The starting design is a 68-residue minibinder that lays two helices against an archaeal VapC family toxin from a type II toxin-antitoxin system.

Target sequence: MQERSTRFLIDTNVFIAAVKKGWTKTTDLILNLLTNSDFEIIANDVLLAEYEKYSKELSAEEFLEFLKVRVSVVNPSENEIEKCKSYFPENEMADVVHAATCLKKRAILITNDRHFEKIKEAGLIEVWGISRAVDEMIK

Starting design: NIAFLRRLRAGLRTYIYAFGNYLDAKAKADTDKGKELFYIRSLELEAAAKVFRPLIAELKIELAKAQQ

Co-folded model of the target and the binder:
């Protein structure tokens, strides 16, 4: 089977932004990602645990179930994690895992979190802010 | 299916607005009147969720068809 879909990993903060403040451009982004078969959404076990934690805290479980309709779970190897570690402080291991997942699958990380600036500038993974993701997907 | 996508968007919109109203009322539920409003917003969120859940289930079916 040929892999022709563009793959995305959605940071937890983007998930939260899509639901927390009413209908925003981030909500439109998530809807577009879920309804367009040209896109593939990936996650890892750490990311899913973050989603579960925050959706429970916010009482947003139905929105998480909506997102999970399209999510494929992939976990990075130790080698991929090791390649990403130096771009993050020691206490950001979740961010390392998310970056390593994107490295593994050549996926685009969607986030506004500045913790990813070093790895983005190094070019190891592609990182899009919400505004760029909207511009690319809602054309 | 355009008709389905319109229903899905409408259901999501209703859910997102009800959820925002719920969170706002929850943060302000420190008086008897605030607690009454929070209860009302909670019922509105549940009503929106009842409409949204079948749309999520229908989306799963539509995506399964596309994989065949």
């Amino acid at each position: 089977m040929q892999e022709r879909s563009t793959r995305f990993l959605i940071d937890t903060n983007v998930f939260i932004a899509a639901v927390k403040k009413g209908w925003t451009k981030t909500t439109d982004l998530i809807l577009n990602l879920l309804t367009n078969s040209d896109f593939e959404i990936i996650a890892n076990d750490v990311l899913l645990a973050e989603y579960e934690k925050y959706s429970k805290e916010l009482s947003a479980e139905e929105f998480l179930e909506f997102l999970k309709v399209r999510v494929s779970v992939v976990n990075p190897s130790e080698n991929e994690i090791e390649k990403c570690k130096s771009y993050f402080p020691e206490n950001e291991m979740a961010d390392v895992v998310h970056a390593a997942t994107c490295l593994k699958k050549r996926a685009i990380l969607i986030t506004n979190d500045r913790h990813f600036e070093k790895i983005k500038e190094a070019g190891l993974i592609e990182v899009w802010g919400i505004s760029r993701a909207v511009d690319e997907m809602i054309k | 299916n355009i008709a389905f996508l319109r229903r899905l968007r409408a259901g999501l919109r209703t859910y997102i607005y009800a959820f925002g109203n719920y969170l706002d009322a929850k943060a302000k539920a420190d008086t008897d009147k605030g607690k009454e409003l929070f209860y009302i917003r909670s019922l509105e969120l549940e009503a929106a969720a009842k409409v949204f859940r079948p749309l999520i289930a229908e989306l799963k079916i539509e995506l399964a068809k596309a994989q065949q």

Every structure and every effect on binding described here is predicted by computation, not measured.

On the binder's first helix, L8, L12 and I16 cover a largely hydrophobic patch that includes the target's W23, L31, F63 and F66, while the binder's F19 and Y22 reach the target loop around S59. On the second helix, F52, I56 and L59 gather around target F66, and R53 forms a salt bridge with target E62. Each round mutates the current lead, the best design so far, and all mutations are in the binder.

What do L5P and I56L do to the starting design? Predicted affinity is about the same, and neither is kept. Proline near the beginning of the first helix gives up target T35, and leucine on the second keeps target F66 but leaves E65. Elsewhere, the binder's R9 picks up target N32 and T35, and its L12 reaches target L34, while its I16 loses target V19, G22 and T27. These gains and losses may offset each other.

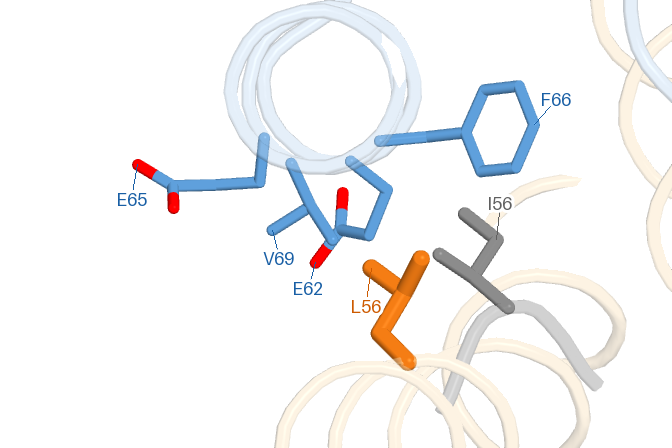
I56L is shown by target E62, E65, F66 and V69, with the old side chain gray, the new one orange and the target's residues blue. Dashes in these pictures mark polar contacts in a single prediction; some don't hold up in repeat predictions, and the text doesn't count them.

How does the design respond to R9S and K26R, both on the first helix? Its predicted affinity is lower. The binder's R9 lies against target W23 and L31 and forms a salt bridge with target D28, whereas the short serine only grazes W23. Arginine at 26 turns a faint contact with target E57 into a hydrogen bond to its backbone, which apparently does not make up the difference.

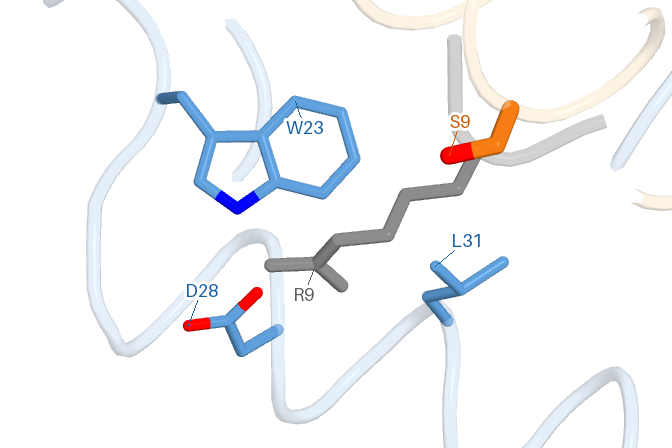
R9S is shown with target W23, D28 and L31.

What follows from R13Y together with Y22R? The pair lowers predicted affinity. In the current lead, first-helix R13 rests on target W23, and Y22 touches and hydrogen-bonds to target S59. The variant cannot be placed reliably on the target, so its contacts offer no explanation and neither mutation can be singled out.

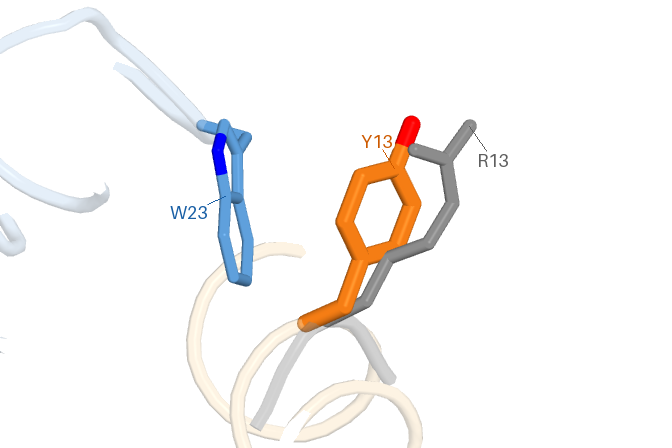
R13Y is shown by target W23, with the variant overlaid on the earlier design's pose.

What about F52M on its own? Predicted affinity is much lower. From the second helix, the binder's F52 sits against target E62 and F66. No dependable placement emerges for the methionine variant, but this mutation alone is responsible. Since methionine is also hydrophobic, the position probably needs the broad, rigid shape of the ring.

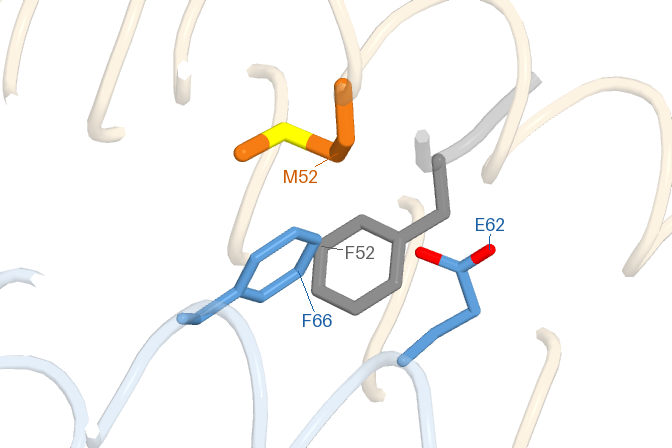
F52M is shown with target E62 and F66.

How does L12F, on the first helix, compare? Predicted affinity is higher, and this variant becomes the current lead. Phenylalanine keeps the leucine's contacts with target W23, L31, F63 and F66 and extends to T27, although the binder's I16 loses touch with target F63. The larger ring plausibly fills this aromatic-rich patch more completely.

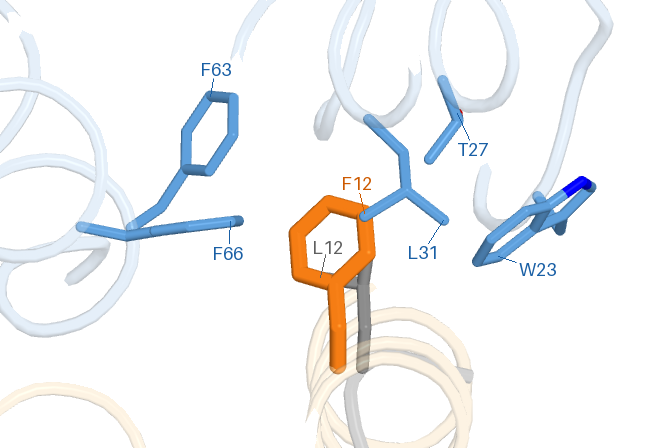
L12F is shown among target W23, T27, L31, F63 and F66.

What happens when F19Y and L45M are added? They give lower predicted affinity and are set aside. Tyrosine retains the phenylalanine's contacts with target V19, L58, S59 and A60 and adds a hydrogen bond to the L58 backbone. Methionine on the second helix brushes target S59, where leucine had no lasting contact. The binder's Y15 also gains a hydrogen bond to target E62, while its I16 loses target V19. The contacts do not readily explain the decline.

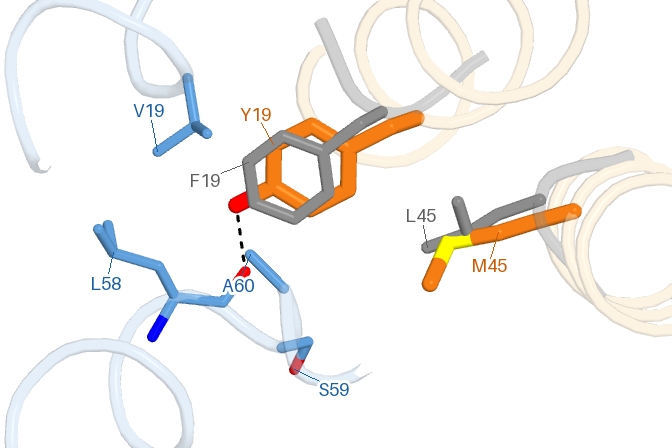
F19Y and L45M are shown with target V19, L58, S59 and A60.

Where do L8K and I16A leave the design? Its predicted affinity is far lower. On the current lead's first helix, L8 touches target F66, and I16 nestles against target V19, G22, W23 and T27. The variant's position on the target is uncertain. Putting a charge beside an aromatic ring and trimming a hydrophobic side chain to a methyl group could each be costly.

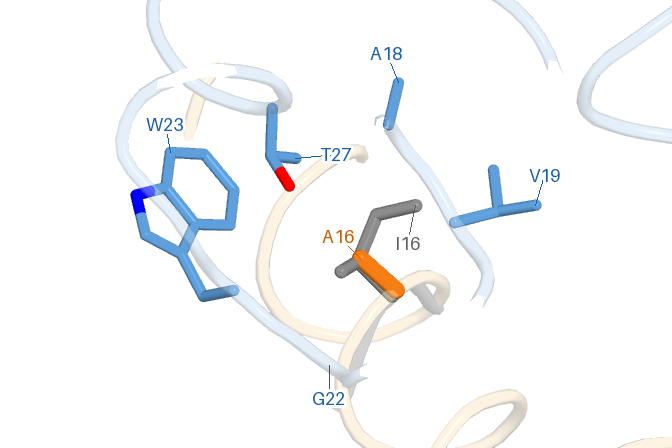
I16A is overlaid on the earlier design's pose, with target A18, V19, G22, W23 and T27.

What is the effect of Y17N with L59F? Predicted affinity is much higher, and both join L12F in the current lead. On the first helix, tyrosine's contact with target W23 gives way to an asparagine hydrogen bond with that residue's backbone. On the second, phenylalanine holds the leucine's contacts with target F66 and V69 and also reaches R70. The new polar link, the wider packing or both may account for the gain.

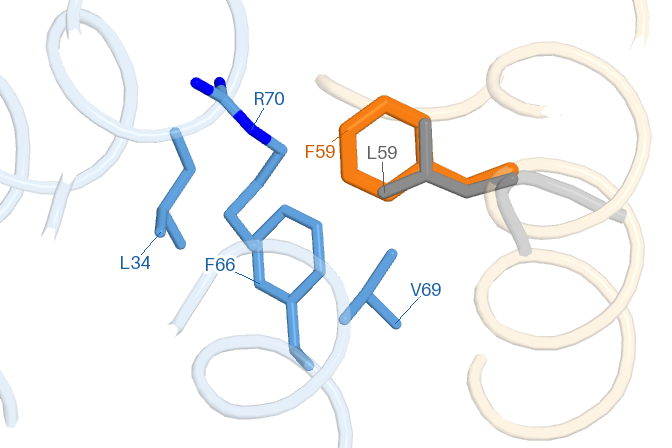
L59F is shown with target L34, F66, V69 and R70.

How does L5G fare? Predicted affinity is essentially unchanged, so the current lead stands. Glycine drops the leucine's contact with target T35, as proline did earlier. That contact, at the edge of the interface, seems to contribute little.

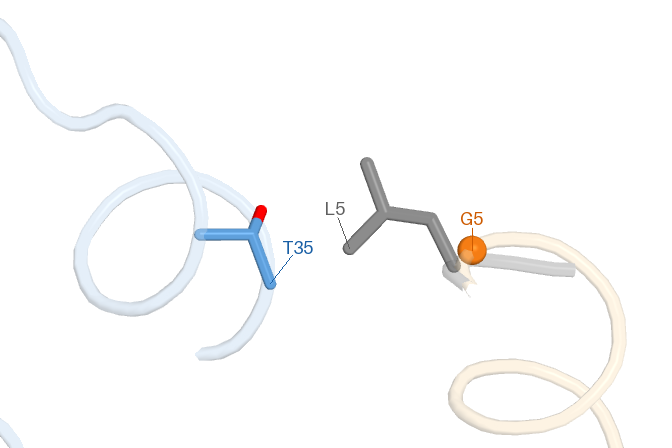
L5G is shown beside target T35.

What comes of pairing N17Q with F19Y? This round yields lower predicted affinity. Glutamine, one methylene longer than asparagine, loses the bond to the target's W23 backbone and finds no stable partner. Tyrosine again bonds to the backbone of target L58, but leaves S59. The binder's L5 and I16 also lose target T35 and V19, respectively. Both rounds containing F19Y suggest that its hydroxyl fits awkwardly, though neither tests it alone.

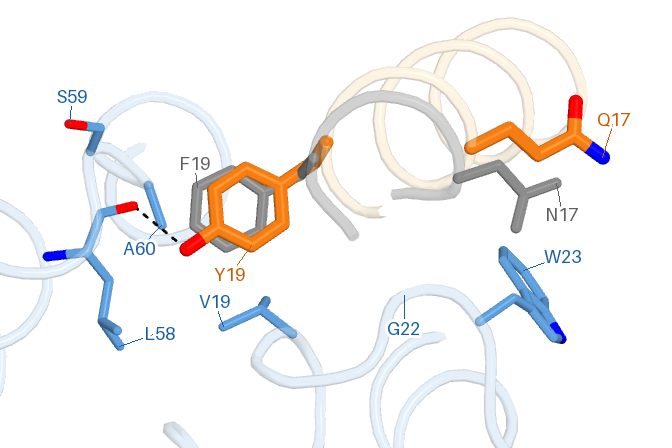
F19Y and N17Q are shown with target V19, G22, W23, L58, S59 and A60.

What if the first helix takes R9L and I16L? Predicted affinity is sharply lower. Position 9 touches target L31 both before and after. Leucine at 16 keeps target W23 and T27 but lets go of V19 and G22. The binder also loses the contacts of L5 with target T35 and Y15 with target F63, along with the hydrogen bond from its N17. Leucine and isoleucine are the same size, so where the side chain branches may matter, although R9L could share the cost.

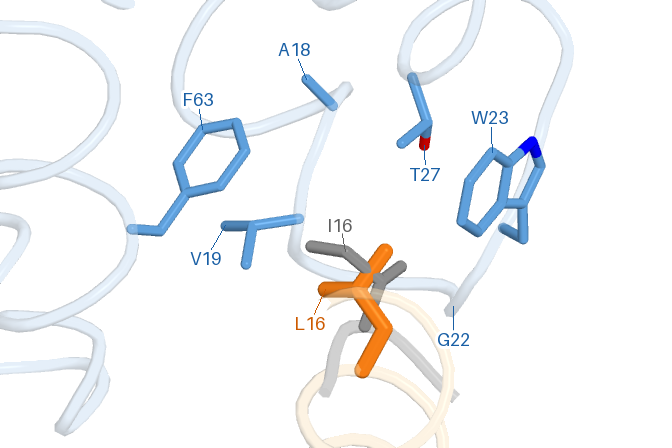
I16L is shown among target A18, V19, G22, W23, T27 and F63.

How do R13E and G20H affect the current lead? They leave predicted affinity roughly level and are not carried forward. Glutamate rests on target W23 as arginine did, which suggests that this contact does not require a positive charge. The binder's G20 only skims the target from V19 to G22, whereas histidine settles against K21 and G22 and bonds to the K20 backbone. The binder's N17 loses its bond to target W23, perhaps cancelling any benefit.

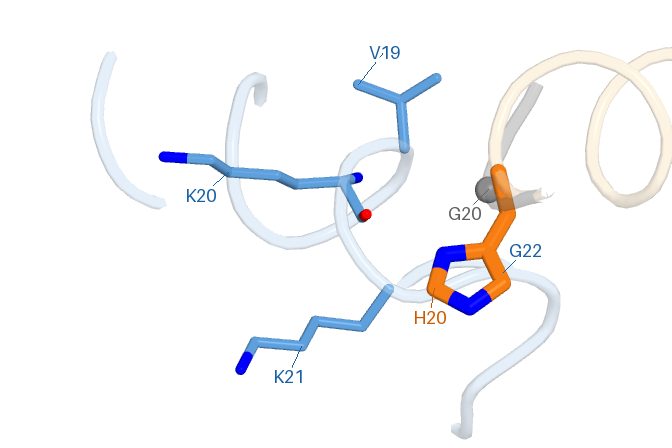
G20H is shown with target V19, K20, K21 and G22.

And G20E combined with I56F? Here predicted affinity is much lower. Glutamate reaches target K21 and G22, which glycine hardly meets. Phenylalanine at 56 keeps target F66 but trades E62 and E65 for V69. Although the binder's I16 gains target F63, its A49 and F52 come away from target E62, and its F19 leaves target L58. The bulky ring may push the second helix out of position, but the glutamate's part cannot be separated.

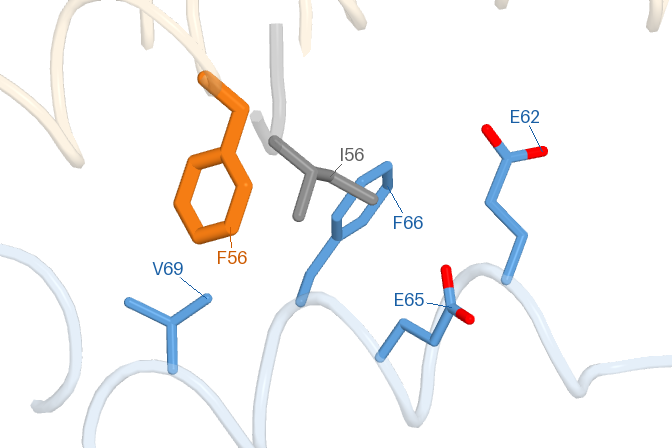
I56F is shown with target E62, E65, F66 and V69.

What results from F52V and I56F, a turn apart on the second helix? Predicted affinity falls a long way. The current lead's F52 and I56 both lie against target E62 and F66, with I56 also meeting E65. The variant has no trustworthy modelled position from which to read new contacts. Taken with F52M, the result suggests that a ring at 56 cannot stand in for the one at 52.

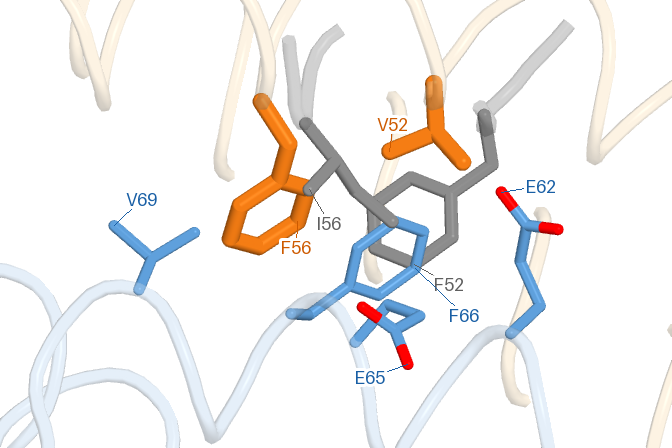
I56F and F52V are shown with target E62, E65, F66 and V69.

How does a round with F19H and L63V turn out? Predicted affinity is higher, and the current lead takes both. Like phenylalanine, histidine lies against target V19, L58 and A60, but it also hydrogen-bonds to the backbones of target V19, L58 and S59. A compact polar ring may suit the exposed backbone here. Near the end of the second helix, valine keeps the leucine's contact with target R70 and adds V69, so either mutation could be contributing.

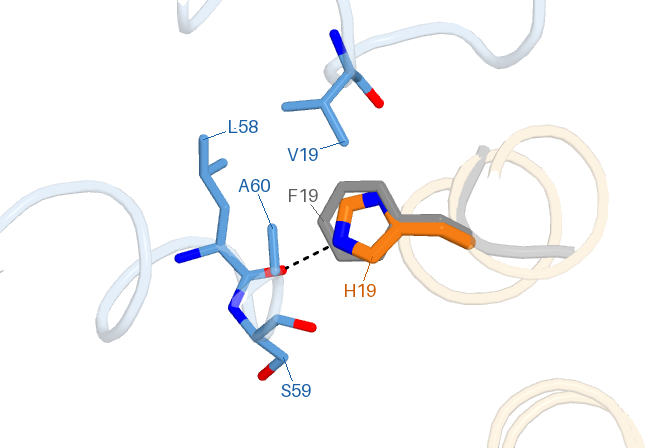
F19H is shown with target V19, L58, S59 and A60.

What does L23P do? It lowers predicted affinity. The binder's L23 leans on target K20 and L58, while proline makes only a glancing contact with K20, and the binder's H19 loses its bond to target S59. Proline lacks the backbone amide hydrogen that a helix relies on, so it may distort the first helix as well as shrink the contact.

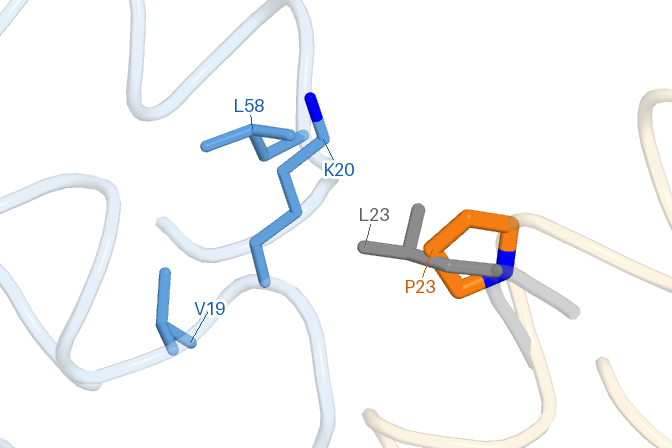
L23P is shown with target V19, K20 and L58.

How does the variant carrying F12L and H19L compare? Its predicted affinity is about equal to that of the current lead, which stays. Leucine at 12 gives up target T27. Leucine at 19 touches target V19, S59 and A60, without histidine's hydrogen bonds or its contact with L58. Meanwhile, the binder's I16 gains target F63, and its F59 gains target L34 and T35. This extra packing may compensate, and neither ring appears indispensable.

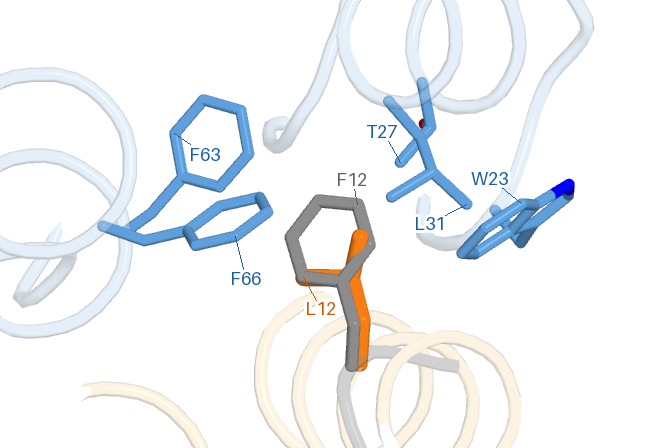
F12L is shown among target W23, T27, L31, F63 and F66.

What happens with N17M and F52Y? Predicted affinity comes out lower. Methionine only grazes target W23, where asparagine bonds to the backbone. Tyrosine stays on target E62 and bonds to its backbone, but loses F66. The binder's Y15 also parts from target E62 and F63. The new hydrogen bond seems a poor exchange for what the pair removes.

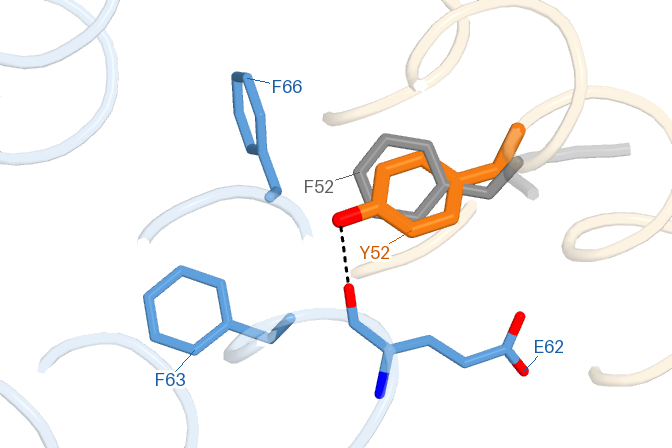
F52Y is shown with target E62, F63 and F66.

What is the result of Y15E with I16N? Predicted affinity is lower. The binder's Y15 lies against target E62 and F63 and hydrogen-bonds to E62, whereas glutamate puts a negative charge near that same acidic residue. Asparagine at 16 keeps target G22 and W23 but loses V19 and T27. It bonds to the W23 backbone, while the binder's N17 ceases to. Charge repulsion and reduced hydrophobic contact are both plausible causes.

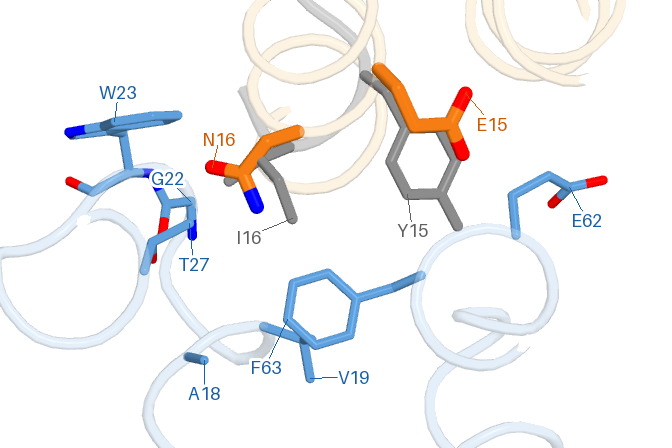
I16N and Y15E are shown with target A18, V19, G22, W23, T27, E62 and F63.

The best design overall carries L12F, Y17N, F19H, L59F and L63V. Its predicted affinity is much higher than the starting design's, and its interface is modelled with confidence.

Final design: NIAFLRRLRAGFRTYINAHGNYLDAKAKADTDKGKELFYIRSLELEAAAKVFRPLIAEFKIEVAKAQQ

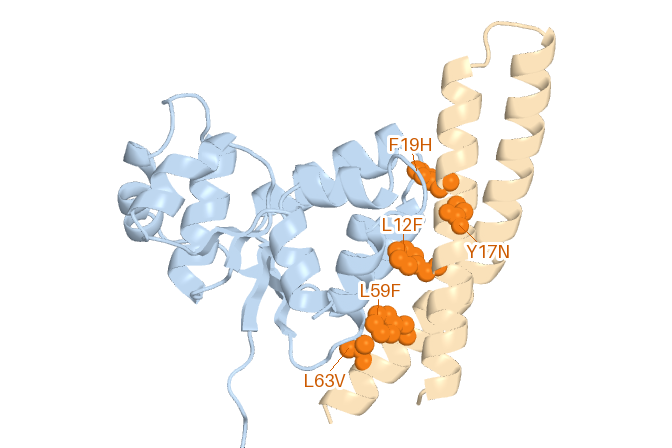
The whole final complex is shown with the target pale blue, the binder pale orange and the side chains that differ from the start as orange spheres.

Against this target, the predictions favor a closely fitted hydrophobic core. The clearest preference is for phenylalanine at binder position 52, against target E62 and F66. They also favor isoleucine at 16, by target V19, G22, W23 and T27, though every replacement there comes with a second mutation. Binder position 56 suits isoleucine or leucine against target F66. Position 12 suits phenylalanine among target W23, L31, F63 and F66, with leucine workable in some combinations.

Around that core, the predictions favor two pairs in the binder: N17 at the target's W23 backbone with F59 over target F66, V69 and R70, and H19 at the backbone around target L58 with V63 by target V69 and R70. They also support keeping the binder's Y15 beside target E62 and its L23 against target K20 and L58, while position 5 is tolerant.

The predictions argue against methionine at binder position 52 and proline at 23. Less directly, from paired mutations, they disfavor valine or tyrosine at 52, phenylalanine at 56, tyrosine at 19, lysine at 8 beside target F66, and an acidic residue at 15 facing target E62.